# Fitting a minibinder to a Kochitakasuvirus structural protein

The binder covered a surface built mostly from β-strands, where hydrophobic side chains lay beside exposed tyrosines and a glutamate. The target was a structural protein from Kochitakasuvirus, or possibly one domain of it, and the binder was a 94-residue miniprotein.

Target sequence: MALKYSSGLRNSMIADQPLRNLLTGSVIRIYSGSAPATADATLGSAVLLVEISVNGSGNGVSFESTVSNGTLTKSLSEVWNGTCVATGTASFFRMVQPTDDGSASNIDPRIQGTVAVSGADMNITQPNLTSGAVQSLEYFYLTMPES

Starting binder: DSSLSIFMRLYDEGSRKIYRKYLKAVKEALKKLPEFSGFSEQEYKMMAEFLFDEASELYPDLSLEEQEKEIKKYLKENPKEFKEEFEKYLKEAQ

Computed backbone of the complex, before any changes:
């Protein structure tokens, strides 16, 4: 499985800021429907199921300040969760700034990946999400591999 | 490849409570094994998370309680092998 990176993320990492700075303050949005072919593409008919944020507040996430082994790690002091706003089968996610509206963009920093019970970028214990149910992301590790 | 790799899992509220209970048990089991001395609390947490992710792939029909038992058995029988596997995972190159 391979993540998809928006043009905005890729360009900013190369030219402007470290990955941690670009992802700090992001939220993670989980959708039903067909994943867009690229992270730049509009969401189309995808339906938002849940937005994961700090305490479900809409406030974006932060990471552990100590980095080892090229790995960006969820803050140990934060709870990353959200309440589902729709019922559906989770199929993909985007990690984005809260102001991202999901439209076509070559400047917004985004990471997009698959969601499934196993073998996905985000694995999920129950892929059929129900409006009103709370979902929690218990751990998050993002690694730049050595080779 | 040099692409980023990601490790994360989403839990409903009921599963989250059960998971956290058994994750703590596996962390404590790791701390008692001599092969795993000297790691940080965060590293023990990450090892336990890795073990449950692998167990869910290998034993999808087992409950979290049953998976915890399999993990503890694996750790008792294969501590050096797991340590090497986990260190490879951290590098994502092996």

The binder's first strand lay between two stretches of the target, making backbone hydrogen bonds with Asn123 and Thr125 on one side and with residues from Ser136 to Thr143 on the other. Two binder helices added side-chain contacts.

All structures and outcomes here came from a computational model of the interface, and none was measured at the bench. Each variant was compared with its parent, the best design up to that point. Substitutions always refer to the binder.

## Arg9→Phe and Glu13→Ile

Arg9, in the binder's strand, lay against the target's Asn123 and Tyr139 and paired its backbone with Glu138. Glu13, in the first helix, only grazed the target's Val134. Making both hydrophobic was predicted to be deleterious. The model could not place the variant reliably, and either substitution may have been responsible.

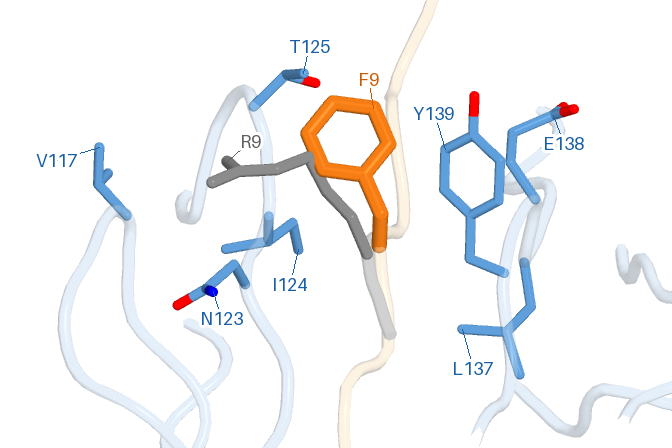
Arg9→Phe near the target's Asn123, Glu138 and Tyr139, with the old side chain in gray, the new one in orange and target residues in blue. Throughout, dashed lines are the polar contacts of just the one model drawn; some don't hold up in repeat predictions, and the text doesn't count them.

## Met8→Phe and Glu57→Met

Met8 pointed into a hydrophobic patch formed by the target's Phe93, Met122, Leu137 and Phe140, while Glu57 in the second helix touched the target's Ser118. The calculation disfavored this pair and gave no dependable complex. A rigid ring may have fitted poorly where flexible methionine had been, though the loss of Glu57 could also have mattered.

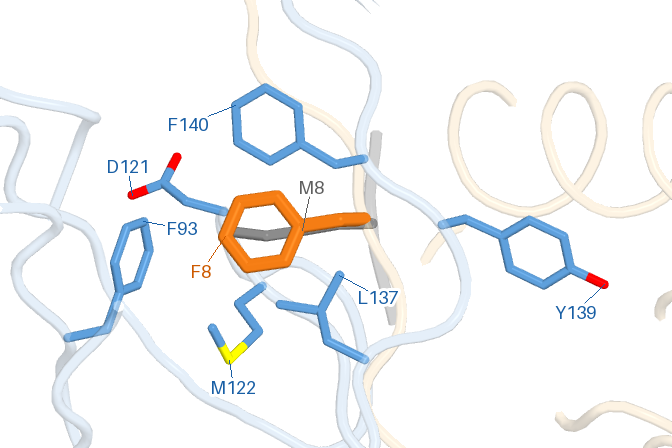
Met8→Phe among the target's Phe93, Met122, Leu137 and Phe140.

## Arg9→Ala

This variant removed most of the side chain that rested on the target's Asn123 and Tyr139. It was predicted to be deleterious, and its placement was uncertain. Alanine can make the same backbone hydrogen bonds, so the arginine side chain itself probably contributed, through its reach, its charge or both.

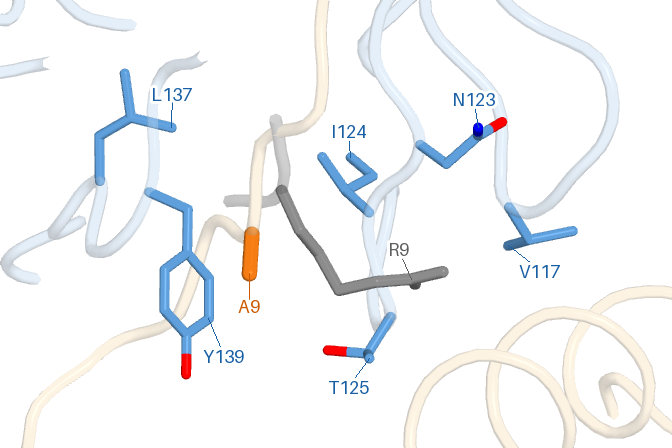
Arg9→Ala beside the target's Asn123 and Tyr139.

## Lys45→Arg

Lys45, on the second helix, made only glancing contact with the target's Glu138, Tyr139 and Tyr141. Arginine was favored by the calculation, and the variant became the parent. Arg45 reached the target's Leu76, and the binder's Arg9 gained a hydrogen bond to the backbone of the target's Val117. The broader guanidinium group may have engaged this surface better while keeping the positive charge.

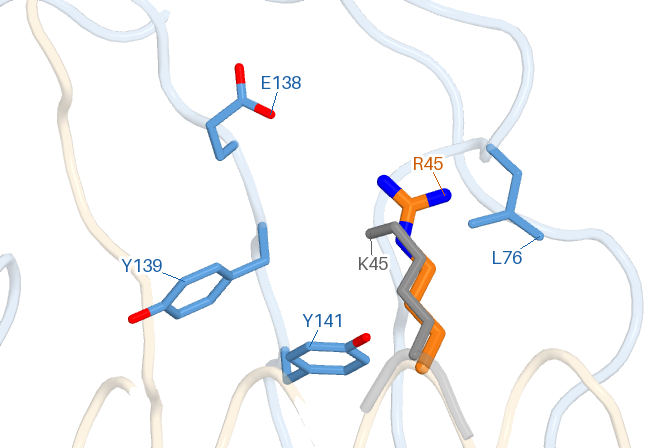
Lys45→Arg near the target's Leu76, Glu138, Tyr139 and Tyr141.

## Asp12→His

Asp12 sat between the binder's strand and first helix, just brushing the target's Thr125, Val134 and Gln135. Histidine here was predicted to be strongly deleterious, with no reliable binding mode. Such sparse contacts did not explain the result. Aspartate often caps the start of a helix, so its role may have been to shape the binder.

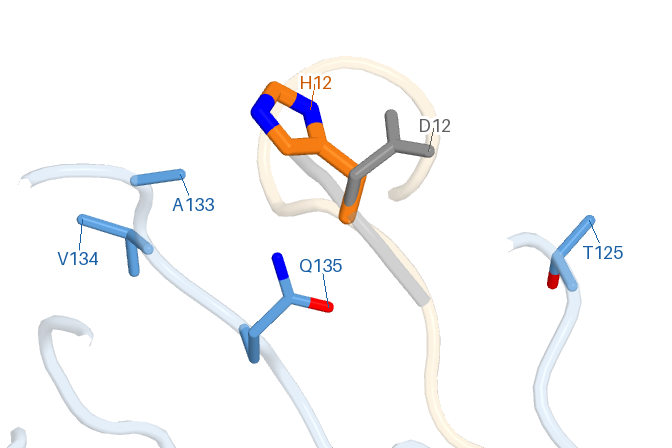
Asp12→His near the target's Thr125, Val134 and Gln135.

## Leu10→Ile and Glu49→Asp

Leu10 occupied a pocket lined by target residues including Ile30, Ile52, Met122, Ile124 and Leu137. Glu49 lay against the target's Tyr139 and Tyr141, hydrogen bonding to the latter. The two substitutions together were predicted to be beneficial, and both were carried forward.

Ile10 kept most of the pocket contacts, though not Ile52 or Gln135, and Asp49 held on to both tyrosines. The binder's Arg9 added backbone pairing with the target's Tyr139, while the Leu76 and Val117 contacts gained with Arg45 disappeared. Isoleucine's preference for strands may have helped, as might the shorter, less mobile aspartate, but their effects were not separated.

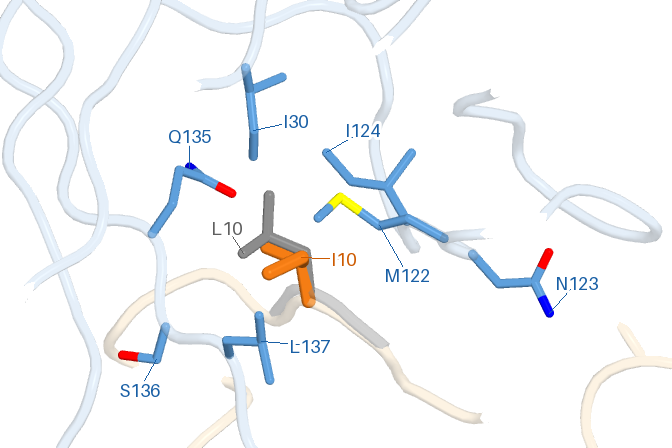
Leu10→Ile among the target's Ile30, Met122, Ile124 and Leu137.

## Arg20→Asn

Arg20 extended from the first helix to form a salt bridge with the target's Glu138. The calculation strongly disfavored asparagine and could not settle on a trustworthy complex. Being short and uncharged, asparagine presumably could not replace that ion pair.

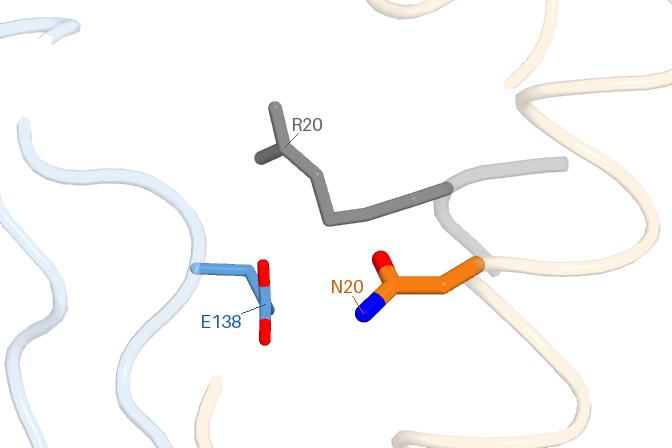
Arg20→Asn and the target's Glu138.

## Met8→Lys and Asp12→Met

Met8 faced the hydrophobic patch around the target's Phe93 and Phe140, and Asp12 lay at the rim near Val134. Replacing both was predicted to be highly deleterious, leaving the binder without a credible position. Burying a lysine charge was a plausible cost, but replacing Asp12 alone had already been strongly disfavored, so the lysine could not be singled out.

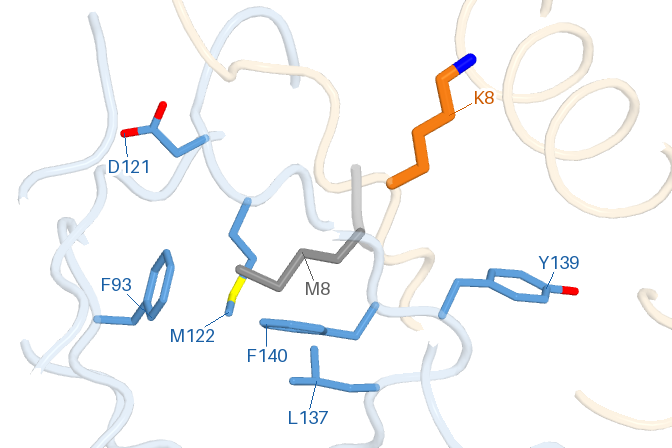
Met8→Lys facing the target's Phe93, Met122, Leu137 and Phe140.

## Phe7→Ser

Phe7 rested on the target's Tyr139 and Tyr141 and paired its backbone with Tyr141. The change to serine was predicted to be neutral, and the parent was kept. Ser7 preserved the pairing and some contact with Tyr141, while the binder's Phe50 and Asp53 now leaned on Tyr141 and Tyr139, respectively. The second helix apparently made up for the missing ring.

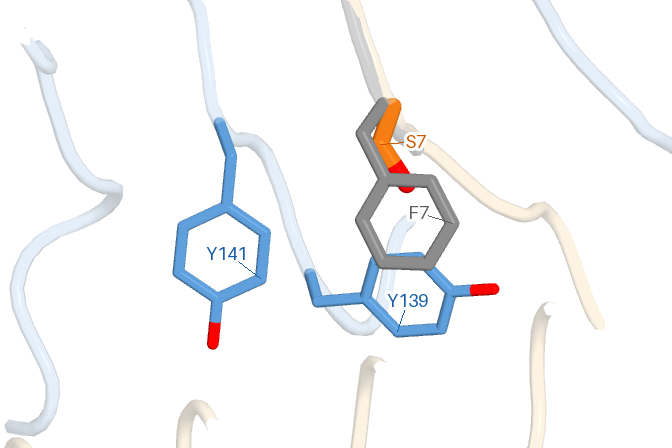
Phe7→Ser beside the target's Tyr139 and Tyr141.

## Ile10→Phe and Asp53→Thr

Ile10 sat in the pocket formed by the target's Ile30, Met122, Ile124 and Leu137, and Asp53 hydrogen bonded to the target's Tyr139. This combination was heavily disfavored by the calculation, and no convincing arrangement emerged. Phenylalanine may have overfilled the pocket, threonine may have lost the hydrogen bond, or both.

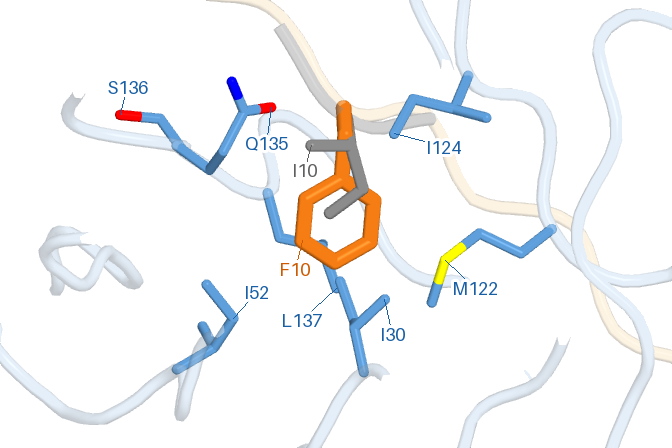
Ile10→Phe among the target's Ile30, Ile52, Met122, Ile124 and Leu137.

## Asp53→Gly

Here the side chain that hydrogen bonded to the target's Tyr139 was removed altogether. The variant was predicted to be deleterious. Gly53 only skimmed the target's Val117 and Ser118, and the binder's Arg9 traded its backbone pairing with Tyr139 for a hydrogen bond to Val117. Losing the aspartate's bond probably hurt, and glycine may also have loosened the helix.

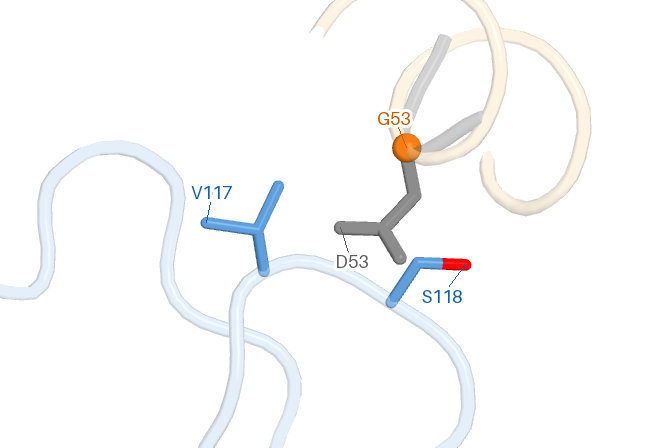
Asp53→Gly near the target's Val117 and Ser118, with the parent superimposed on the variant's pose.

## Ile6→Glu and Arg45→Leu

Ile6 nestled against the target's Leu3, Asp121, Phe140 and Leu142. In this parent, Arg45 formed a salt bridge with the target's Glu138 and a hydrogen bond to its backbone. The pair of substitutions was predicted to be strongly deleterious and yielded no reliable structure for the complex. Either could account for this: glutamate brought a negative charge to a largely greasy site beside an aspartate, and leucine could not form an ion pair.

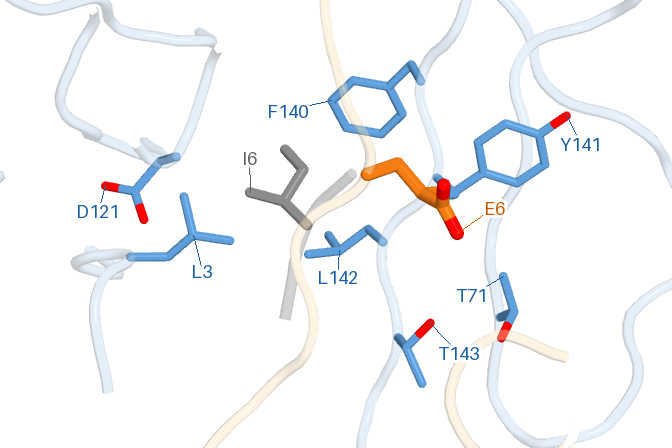
Ile6→Glu near the target's Leu3, Asp121, Phe140 and Leu142.

## Leu4→Gln

Leu4, just ahead of the binder's strand, touched the target's Tyr5, Leu19, Leu142 and Met144. The calculation strongly disfavored glutamine, and the binder's position became uncertain. Because the two side chains are similar in size, the likely problem was a polar amide in a hydrophobic cluster.

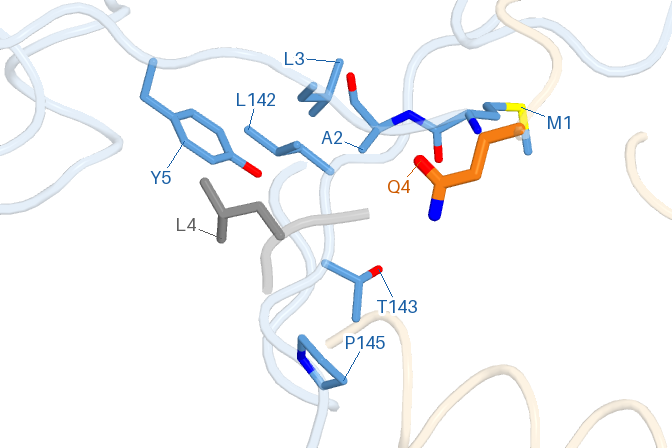
Leu4→Gln near the target's Leu3, Tyr5 and Leu142, with the variant superimposed on the parent's pose.

## Ile10→Thr and Arg20→His

Ile10 reached the target's Ile30 and Ile124 within its pocket, and Arg20 paired with the charge of the target's Glu138. Changing both was predicted to be highly deleterious.

Thr10 kept its backbone pairing and hydrogen bonded to the target's Gln135, but lost Ile30 and Ile124. His20 offered Glu138 a hydrogen bond in place of a salt bridge, and the binder's Arg45 lost its salt bridge too. The new polar contacts seemingly could not compensate for an emptier pocket and weaker charge pairing.

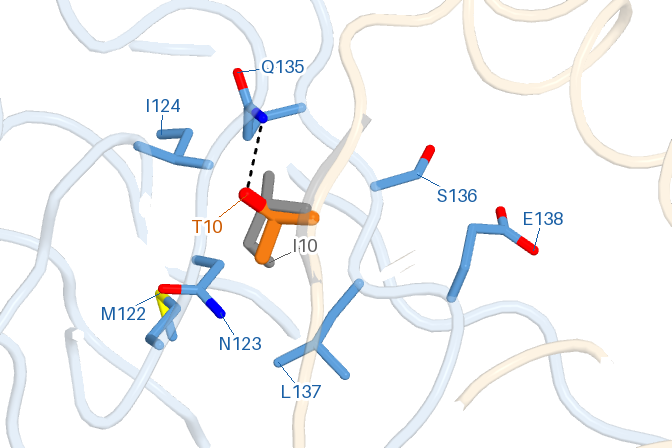
Ile10→Thr among the target's Met122, Ile124, Gln135 and Leu137.

## Met8→Ala and Glu43→Asp

Met8 contacted the target's Phe93, Met122, Leu137 and Phe140, whereas Glu43 in the second helix scarcely met the target's Ser68 and Asn69. This variant was strongly favored by the calculation and became the new parent.

Ala8 still touched Met122 and Phe140 and kept its backbone pairing with the target's Asn123, while Asp43 remained peripheral. The binder's Ile10, Met46 and Asp53 gained contact with the target's Gln135, Thr71 and Tyr139, respectively, although a few contacts elsewhere were lost. A smaller residue at position 8 may have let the strand seat more comfortably, but it was never tested apart from Asp43.

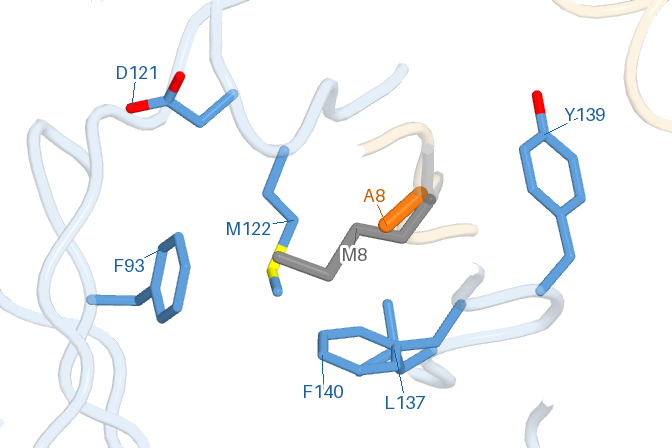
Met8→Ala facing the target's Phe93, Met122, Leu137 and Phe140.

## Ile10→Leu and Asp49→Glu

These substitutions restored two starting residues. Ile10 lay in the pocket around the target's Ile30 and Ile124, and Asp49 touched the target's Tyr139 and Tyr141. The reversal was predicted to be strongly deleterious.

Local contacts changed little, with Leu10 losing only the target's Gln135. Farther away, the binder's Tyr19 lost the target's Tyr139, Gln42 lost Glu64, and Arg45 lost its hydrogen bond to the Glu138 backbone. Small differences in shape may have shifted the helices. The Ile10 and Asp49 pair had now been preferred in two backgrounds, though the share of each remained unknown.

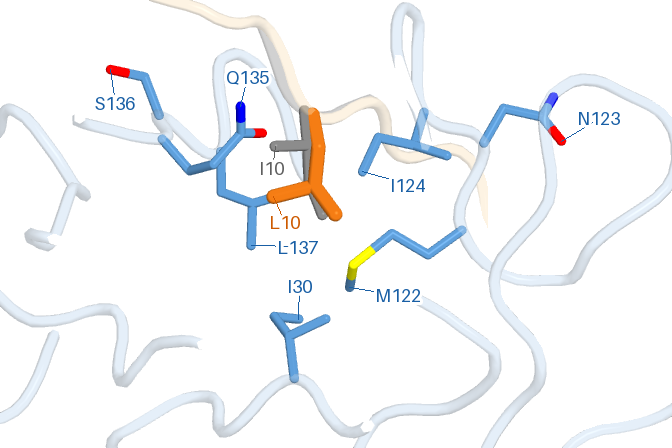
Ile10→Leu among the target's Ile30, Met122, Ile124 and Leu137.

## The resulting design

The best design carried Met8→Ala, Leu10→Ile, Glu43→Asp, Lys45→Arg and Glu49→Asp. The calculation strongly favored it over the starting binder and modelled its interface with confidence.

Final binder: DSSLSIFARIYDEGSRKIYRKYLKAVKEALKKLPEFSGFSEQDYRMMADFLFDEASELYPDLSLEEQEKEIKKYLKENPKEFKEEFEKYLKEAQ

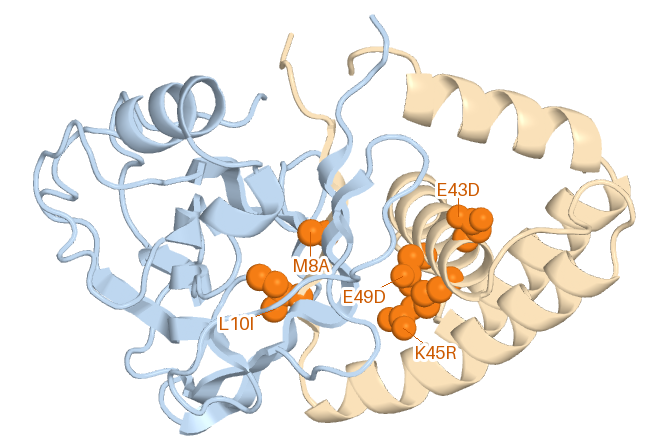
The final complex, with the target in pale blue, the binder in pale orange and the side chains that differ from the start as orange spheres.

## What this target wants from a binder

The predictions favored a binder strand paired with the target's backbone on both sides and anchored by well-fitted hydrophobic side chains. The best design had leucine at position 4 against the target's Tyr5 and Met144, isoleucine at 6 against Phe140 and Leu142, and isoleucine at 10 in the pocket around Ile30 and Ile124. Alanine sufficed at position 8, and the aromatic ring at 7 was dispensable in the one background tested.

Around that strand, the predictions favored arginines at binder positions 20 and 45 to meet the target's Glu138, and arginine at 9 across Asn123 and Tyr139. Aspartates at binder positions 49 and 53 hydrogen bonded to the target's Tyr141 and Tyr139, and Asp12 appeared worth keeping despite its sparse contacts.

The clearest things to avoid, each disfavored on its own, were glutamine at 4, alanine at 9, histidine at 12, asparagine at 20 and glycine at 53. Aromatic rings at 8 or 10, and polar or charged residues at 6, 8 or 10, also appeared only in disfavored variants, but always alongside a second substitution, so those warnings were less certain.